# Designing a minibinder for the Clp R domain of ClpB

The target is the Clp R domain of the chaperone protein ClpB from Chlamydia caviae.

Target sequence: MDKISDAVSEALEKAFELAQSAKNPYVSENHFLKCLLENTESLFYLIIKDIHNNPKLLTSAVDEALSLEPSVIEGSAMPKPSPGLQSLLLDAKQEAKDLGDEYLSGDHVLLAFWKSNKEPFASWKKTVKISLDDLKKLIINIRRG

Starting binder: MREIEKRTLSEILDEFLRKYGKNPYEFLDRFVEKREGKGKSEKRILALAVFVIYILELFLYFDEEFFRRR

The two are predicted to dock like this:
Amino acid sequence: MDKISDAVSEALEKAFELAQSAKNPYVSENHFLKCLLENTESLFYLIIKDIHNNPKLLTSAVDEALSLEPSVIEGSAMPKPSPGLQSLLLDAKQEAKDLGDEYLSGDHVLLAFWKSNKEPFASWKKTVKISLDDLKKLIINIRRG
Amino acid sequence: MREIEKRTLSEILDEFLRKYGKNPYEFLDRFVEKREGKGKSEKRILALAVFVIYILELFLYFDEEFFRRR
Repeated sequence: MDKISDAVSEALEKAFELAQSAKNPYVSENHFLKCLLENTESLFYLIIKDIHNNPKLLTSAVDEALSLEPSVIEGSAMPKPSPGLQSLLLDAKQEAKDLGDEYLSGDHVLLAFWKSNKEPFASWKKTVKISLDDLKKLIINIRRG
Repeated sequence: MREIEKRTLSEILDEFLRKYGKNPYEFLDRFVEKREGKGKSEKRILALAVFVIYILELFLYFDEEFFRRR
């Protein structure tokens, strides 16, 4: 699986840079989520905005979670993917494969977060009041338009 | 950990190819091409390349499991 959308690739790169500048030893799923939410033109952000009109609640929770990430005294020049980021990416790749999609994109990443039950996303998800089936239908509609 | 920072991109890619036999250069070209001429230090470019290689290794492992389940 070598095909990753430009938006997801950019978010991964920016997540790496965020962890590196913060001197975190890991690039976590929360670094990735932060960077996905920052690109307001991305498929990921557009879906989030469509299902909940106030994405700032999620962004604020992610910022708080990131502030709790460990930092090293001497900055790590080489943060590596956390176990949580690794599992998230594998789940997203499985979502793409299940849909028969060639590219790993923002909709697959969102489905992976939705199913993962990881904080802070899980608590934010409870505020949205839609089901997984509703999310899948929304994703299909956005992809058609 | 500091020894990874001193390794060249070529050494990292050769190690990846030897272990997995997949050509990561096509994947890395997307990251490098987008960032060419951005003024990033050589150390930061190397660190990003290592991060990308970890992701490629993860996906290669996933593909091996998928094949085994067929």

All structures and outcomes here are computed predictions, and none has been tested by experiment.

## Helix 4 and the nearby charges

What does leucine in place of Phe59, on the binder's helix 4, do? Predicted binding improves, and this design becomes the reference for the next round. Leucine keeps the target's Ile4, Leu89 and Lys93 but loses its Leu104. The binder shifts, bringing Val52 and Leu56 against the target's Met1, so the smaller side chain may let the helix settle better.

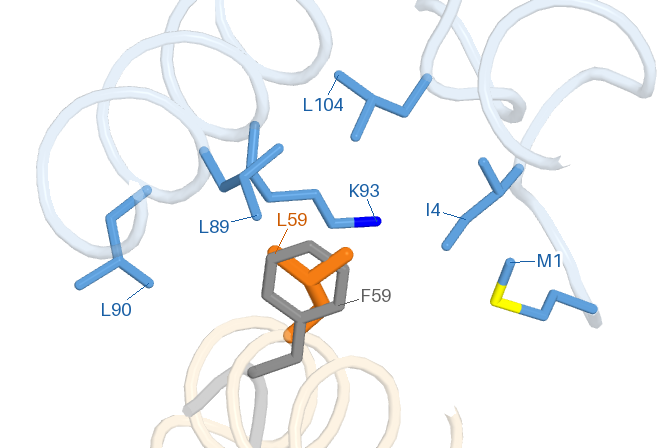
Leucine in place of Phe59 near the target's Ile4, Leu89 and Lys93, with the old side chain gray, the new one orange and target residues blue. In every panel, a dashed line is a polar contact in that particular model; the discussion ignores those that don't recur across predictions.

How does the same helix take glutamine in place of Arg44, leucine in place of Ala47 and glutamine in place of Tyr54? The design is predicted to bind more tightly, and all three are carried forward. Gln44 preserves a hydrogen bond to the target's Gln20, while Leu47 reaches Met78 as well as Phe16. Gln54 keeps the target's Pro81 but gives up Gln86, and the binder's Arg30 gains a salt bridge to Asp2. Extra nonpolar packing at 47 may help, but no substitution is tested alone.

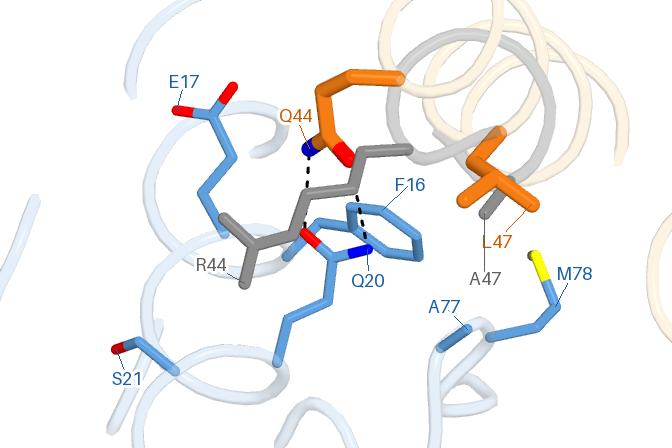
Leucine in place of Ala47 and glutamine in place of Arg44, near the target's Phe16, Gln20 and Met78.

What happens with glutamine in place of Arg35, on helix 3? Predicted binding is unchanged, so the reference stays. The salt bridge to the target's Glu13 becomes a hydrogen bond, and a few helix 4 contacts disappear. The binder's Lys38 now pairs with Glu13, perhaps compensating.

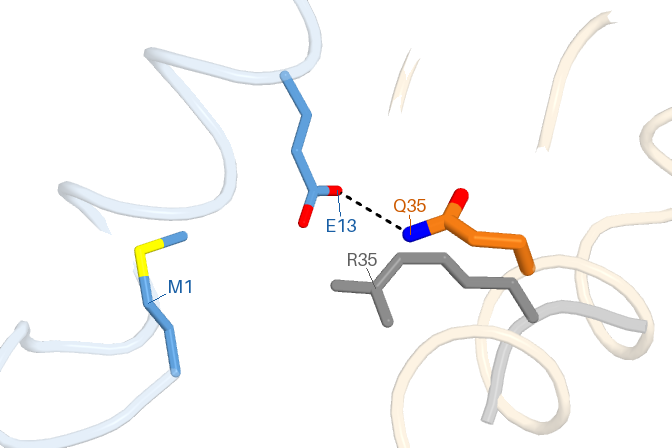
Glutamine in place of Arg35, with the target's Met1 and Glu13.

Does glutamate in place of Tyr61, on helix 4, matter? By the model, the design is about as likely to bind, and arginine-free changes like this are not automatically useful: the reference keeps its tyrosine. Neither side chain touches the target steadily, which probably explains why a new charge is tolerated.

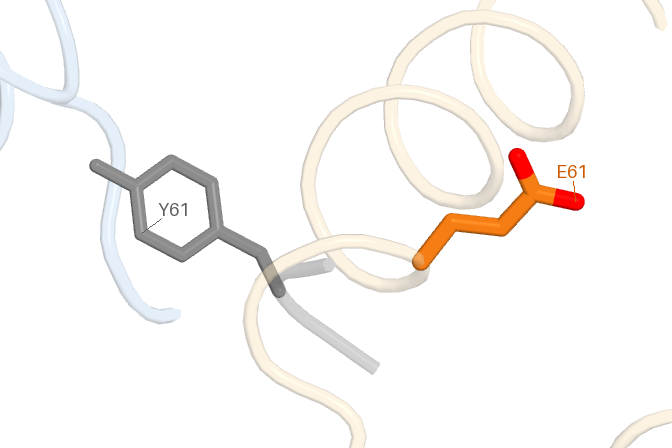
Glutamate in place of Tyr61, with the old binder laid onto the new pose and no target residue close enough to draw.

What about valine in place of Leu58, one turn earlier? Predicted binding holds level, and the reference stands. The shorter side chain loses the target's Leu89 but still lies against Gln86 and Leu90, which appears to suffice.

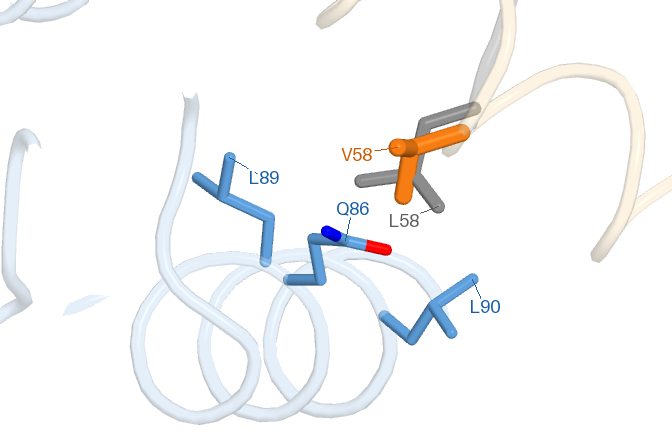
Valine in place of Leu58, with the target's Gln86, Leu89 and Leu90.

## Around the middle of helix 4

How does the binder fare with leucine in place of Phe31, alanine in place of Leu47 and leucine in place of Phe51? It is far less likely to bind, by the model, and the reference is kept. No reliable pose emerges, so only the old contacts offer clues. Phe31 only grazes the target's Glu13, but Leu47 covers Phe16 and Met78, and Phe51 nestles among Leu12, Phe16, Val27 and Pro81. Shrinking both plausibly leaves this hydrophobic patch underfilled.

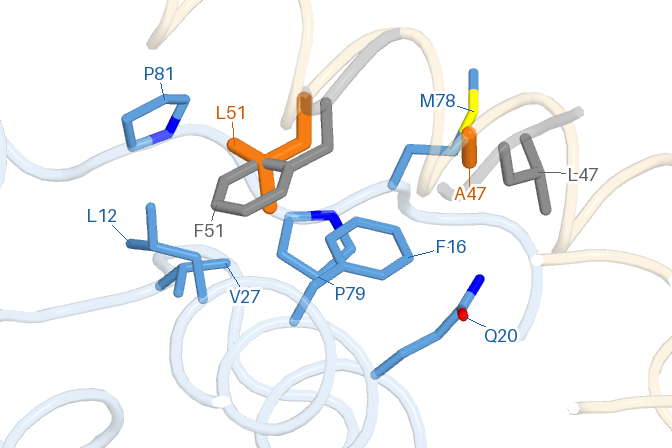
Leucine in place of Phe51 and alanine in place of Leu47, near the target's Leu12, Phe16, Val27 and Met78.

What comes of threonine in place of Val52? Predicted binding is much the same, and valine stays. Valine rests on the target's Met1 and Glu13, whereas the similarly shaped but polar threonine only brushes Glu13. The binder's Gln44 adds a hydrogen bond to Glu17. Packing at 52 seems dispensable.

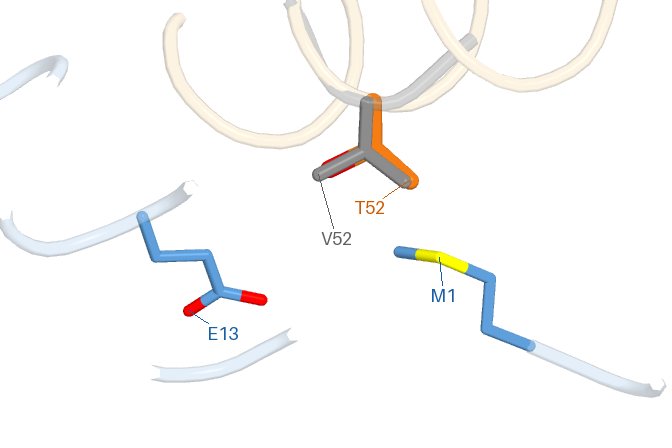
Threonine in place of Val52, with the target's Met1 and Glu13.

What follows from arginine in place of Lys34, valine in place of Phe51 and tryptophan in place of Phe66? Predicted binding is greatly reduced, and none is adopted. The model cannot place this binder with confidence. In the reference, Lys34 hardly meets the target's Asp6 and Phe66 has no steady partner. Suspicion falls on losing the ring at 51, as in the other round that shrinks it, although neither isolates that substitution.

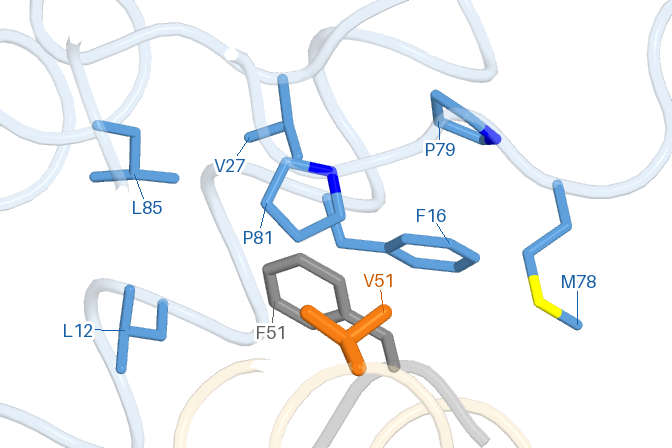
Valine in place of Phe51, near the target's Leu12, Phe16, Val27 and Pro81.

## The periphery and the face of helix 4

Does aspartate in place of Glu5, on helix 1, make a difference? The predicted binding shows no real change, leaving the reference as it is. Glutamate skims the target's Ala77, and aspartate skims Ala77 and Met78. Keeping the charge at such a marginal position probably alters little.

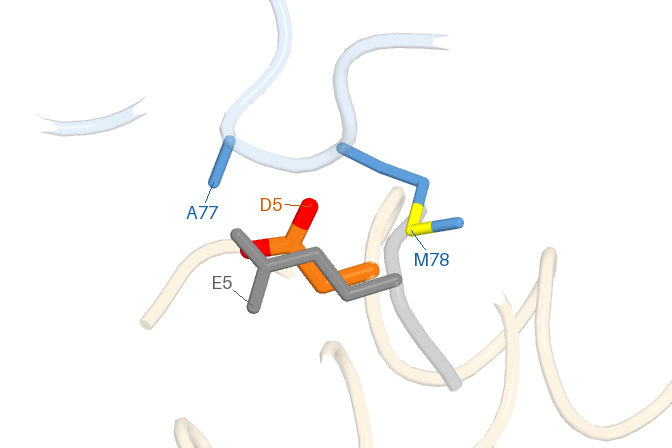
Aspartate in place of Glu5, with the target's Ala77 and Met78.

What of leucine in place of Thr8, phenylalanine in place of Leu56 and lysine in place of Tyr61? The design is predicted to bind about as tightly, and the reference remains. Loop position 8 and helix position 61 have no lasting target contact before or after. Phe56 trades the target's Met1 for Ile4, apparently one nonpolar contact for another of similar worth.

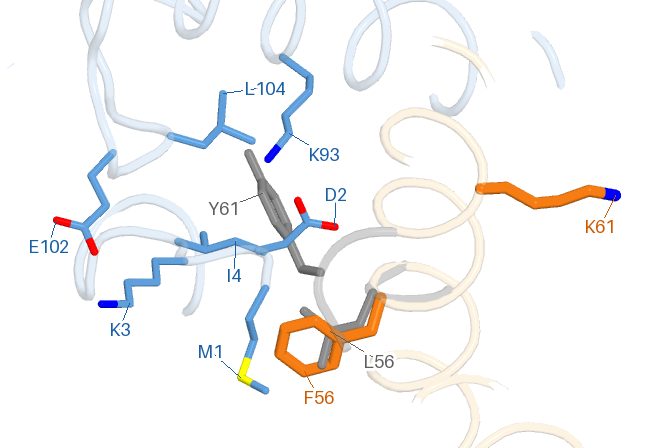
Phenylalanine in place of Leu56 and lysine in place of Tyr61, near the target's Met1, Ile4 and Lys93.

Where do glycine in place of Lys34, arginine in place of Lys40 and tryptophan in place of Ile55 lead? The design is predicted to bind far more weakly and is set aside. It has no dependable pose. In the reference, Ile55 fits against the target's Pro81 and Leu89, where tryptophan may be too bulky. Glycine could also loosen helix 3, and arginine could alter the loop's salt bridge from Lys40 to the target's Glu17. These causes cannot be separated.

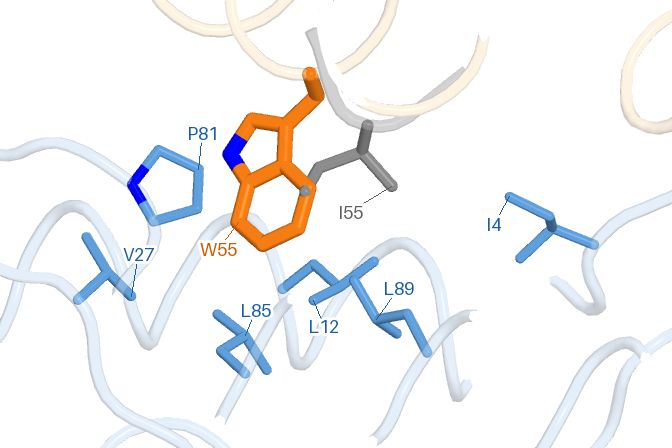
Tryptophan in place of Ile55, near the target's Leu12, Pro81 and Leu89.

What is the effect of leucine in place of Phe31, tyrosine in place of Gln44 and valine in place of Leu58? Predicted binding is reduced, so the reference holds. Tyr44 lies against the target's Phe16 and Gln20 without the old hydrogen bond, and the binder shifts, with Leu47 losing Phe16. Leu31 has no steady contact, and Val58 again loses the target's Leu89. Since valine alone is neutral, the cost probably involves 31 or 44, perhaps through tyrosine displacing Leu47.

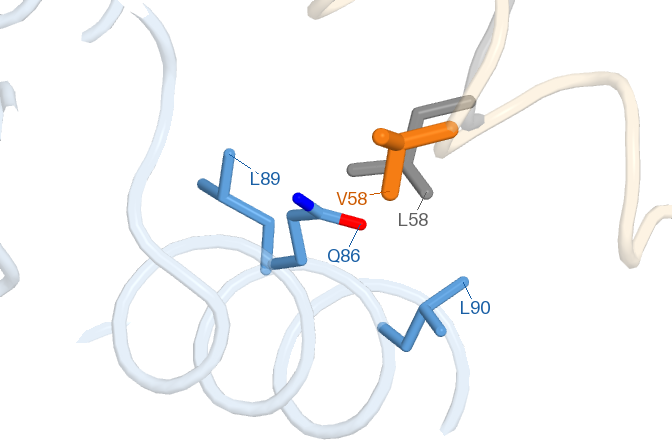
Valine in place of Leu58, beside the target's Gln86, Leu89 and Leu90.

And isoleucine in place of Leu58, on its own? The model finds binding neither more nor less likely, and leucine stays. Isoleucine keeps the target's Gln86 and Leu90 and exchanges Leu89 for Pro81. This position seems to accept several aliphatic shapes.

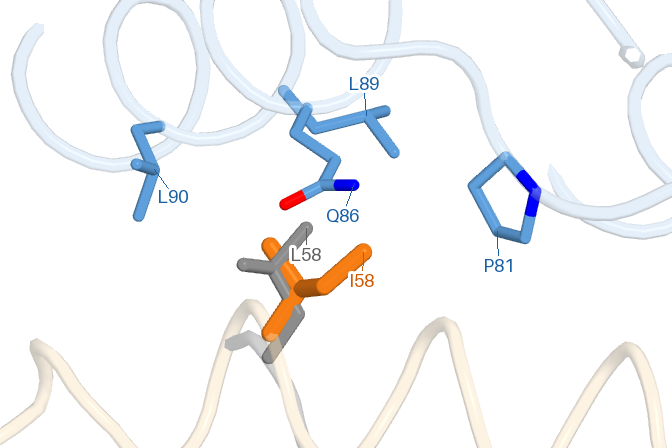
Isoleucine in place of Leu58, with the target's Pro81, Gln86, Leu89 and Leu90.

## Helix 3 and the flanks of helix 4

What does lysine in place of Asn23, on helix 3, bring? The design is far more likely to bind, by the model, and becomes the reference. Asparagine has no steady contact, and lysine only just reaches the target's Asp2, too little to explain the gain directly. Further along, the binder's Phe27 now meets the target's Ile4, Phe31 meets Ser9, and Lys34 forms a salt bridge with Asp6. Arg30 loses Asp2, and Val52 and Leu56 each lose a contact. The added positive charge may help seat helix 3 on this acidic stretch.

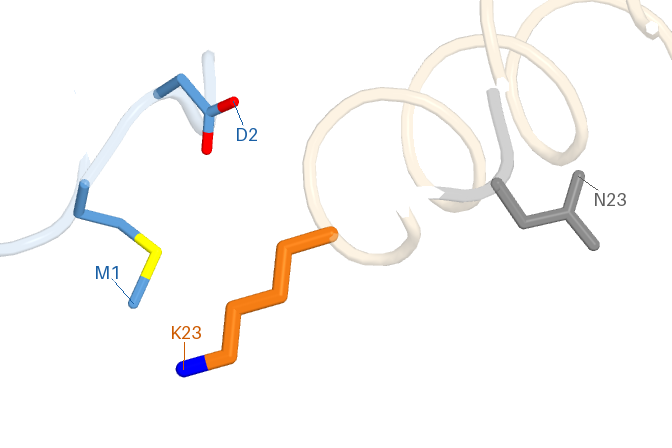
Lysine in place of Asn23 near the target's Met1 and Asp2, with the old binder laid onto the new pose.

How about arginine in place of Gln54, on helix 4? Predicted binding drops sharply, and glutamine is retained. Glutamine rests on the target's Pro81, while arginine only grazes Met78 and Lys80. The binder shifts, and its Phe27, Phe31 and Lys34 lose their new contacts, despite some added helix 4 packing. A long, positive side chain near the target's Lys80 may be repelled.

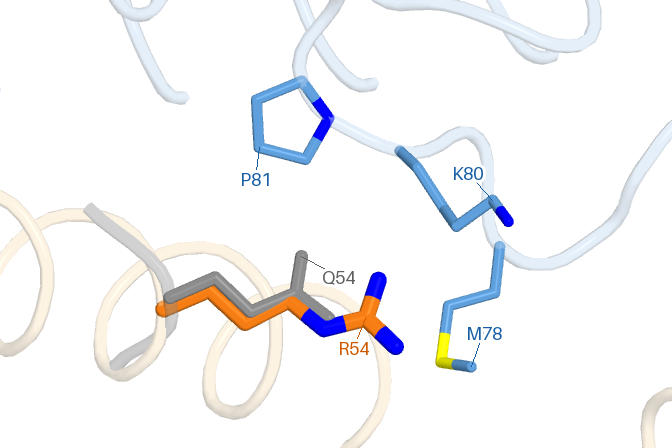
Arginine in place of Gln54, with the target's Met78, Lys80 and Pro81.

What does glutamine in place of Arg35 do now that the binder carries Lys23? This time the design is predicted to bind more weakly, and arginine stays. As before, Gln35 hydrogen-bonds to the target's Glu13 and Lys38 supplies a salt bridge. Now, though, Phe31 loses the target's Ser9 and Lys34 loses Asp6. The earlier reference lacks those contacts, which may be why the same substitution costs nothing there.

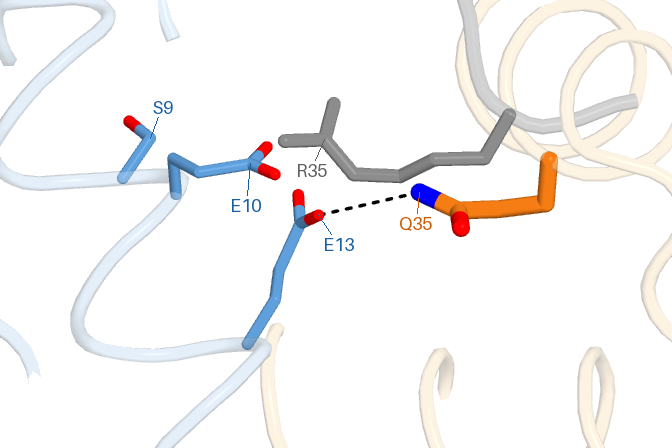
Glutamine in place of Arg35, with the target's Ser9, Glu10 and Glu13.

Does methionine in place of Phe66, late in helix 4, change anything? Predicted binding is essentially unmoved, and the reference is kept. Phenylalanine has no steady partner, and methionine lightly touches the target's Gln94 and Lys97. The binder's Phe62 also gains Gln94, but these peripheral contacts seem to add little.

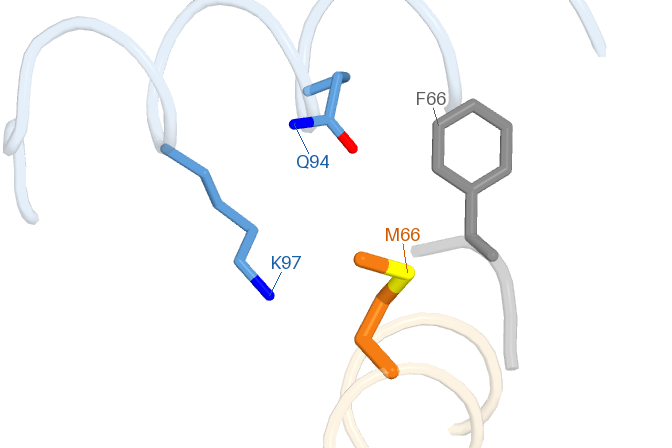
Methionine in place of Phe66 near the target's Gln94 and Lys97, with the old binder laid onto the new pose.

## What the target wants

The best design carries Lys23, Gln44, Leu47, Gln54 and Leu59. It has a confidently modelled interface and is predicted to bind far more tightly than the starting binder.

Final binder: MREIEKRTLSEILDEFLRKYGKKPYEFLDRFVEKREGKGKSEKQILLLAVFVIQILELLLYFDEEFFRRR

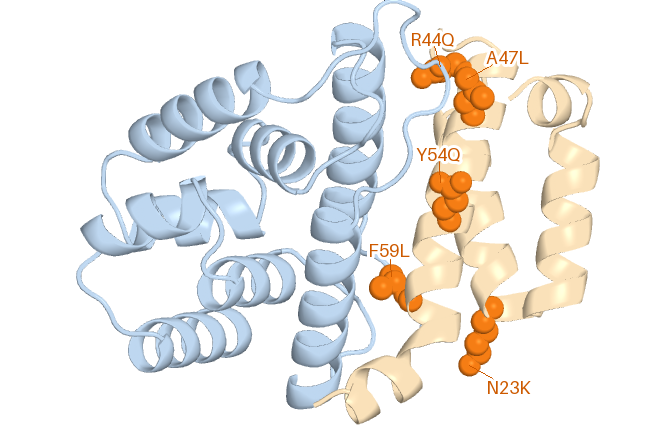
The final complex, with the target pale blue, the binder pale orange and side chains that differ from the start as orange spheres.

The predictions favor a nonpolar face on helix 4. The binder's Phe51 sits among the target's Leu12, Phe16, Val27 and Pro81, with Leu47 and Leu48 also covering Phe16. Ile55 and Leu59 meet the target's Leu89, and leucine suits 59 better than phenylalanine. Position 58 accepts leucine, isoleucine or valine, while glutamine serves at 44 and 54.

They also favor positive side chains along the target's acidic stretch: Lys23 near Asp2, Arg30 and Lys34 at Asp6, Arg35 at Glu13, and Lys40 at Glu13 and Glu17. The substitutions tried at binder positions 5, 8, 52, 56, 61 and 66 make little difference.

The predictions argue against arginine at 54, and against glutamine at 35 once Lys23 is present. Smaller side chains at 51, tryptophan at 55 and tyrosine at 44 also look best avoided, though each is seen only alongside other substitutions.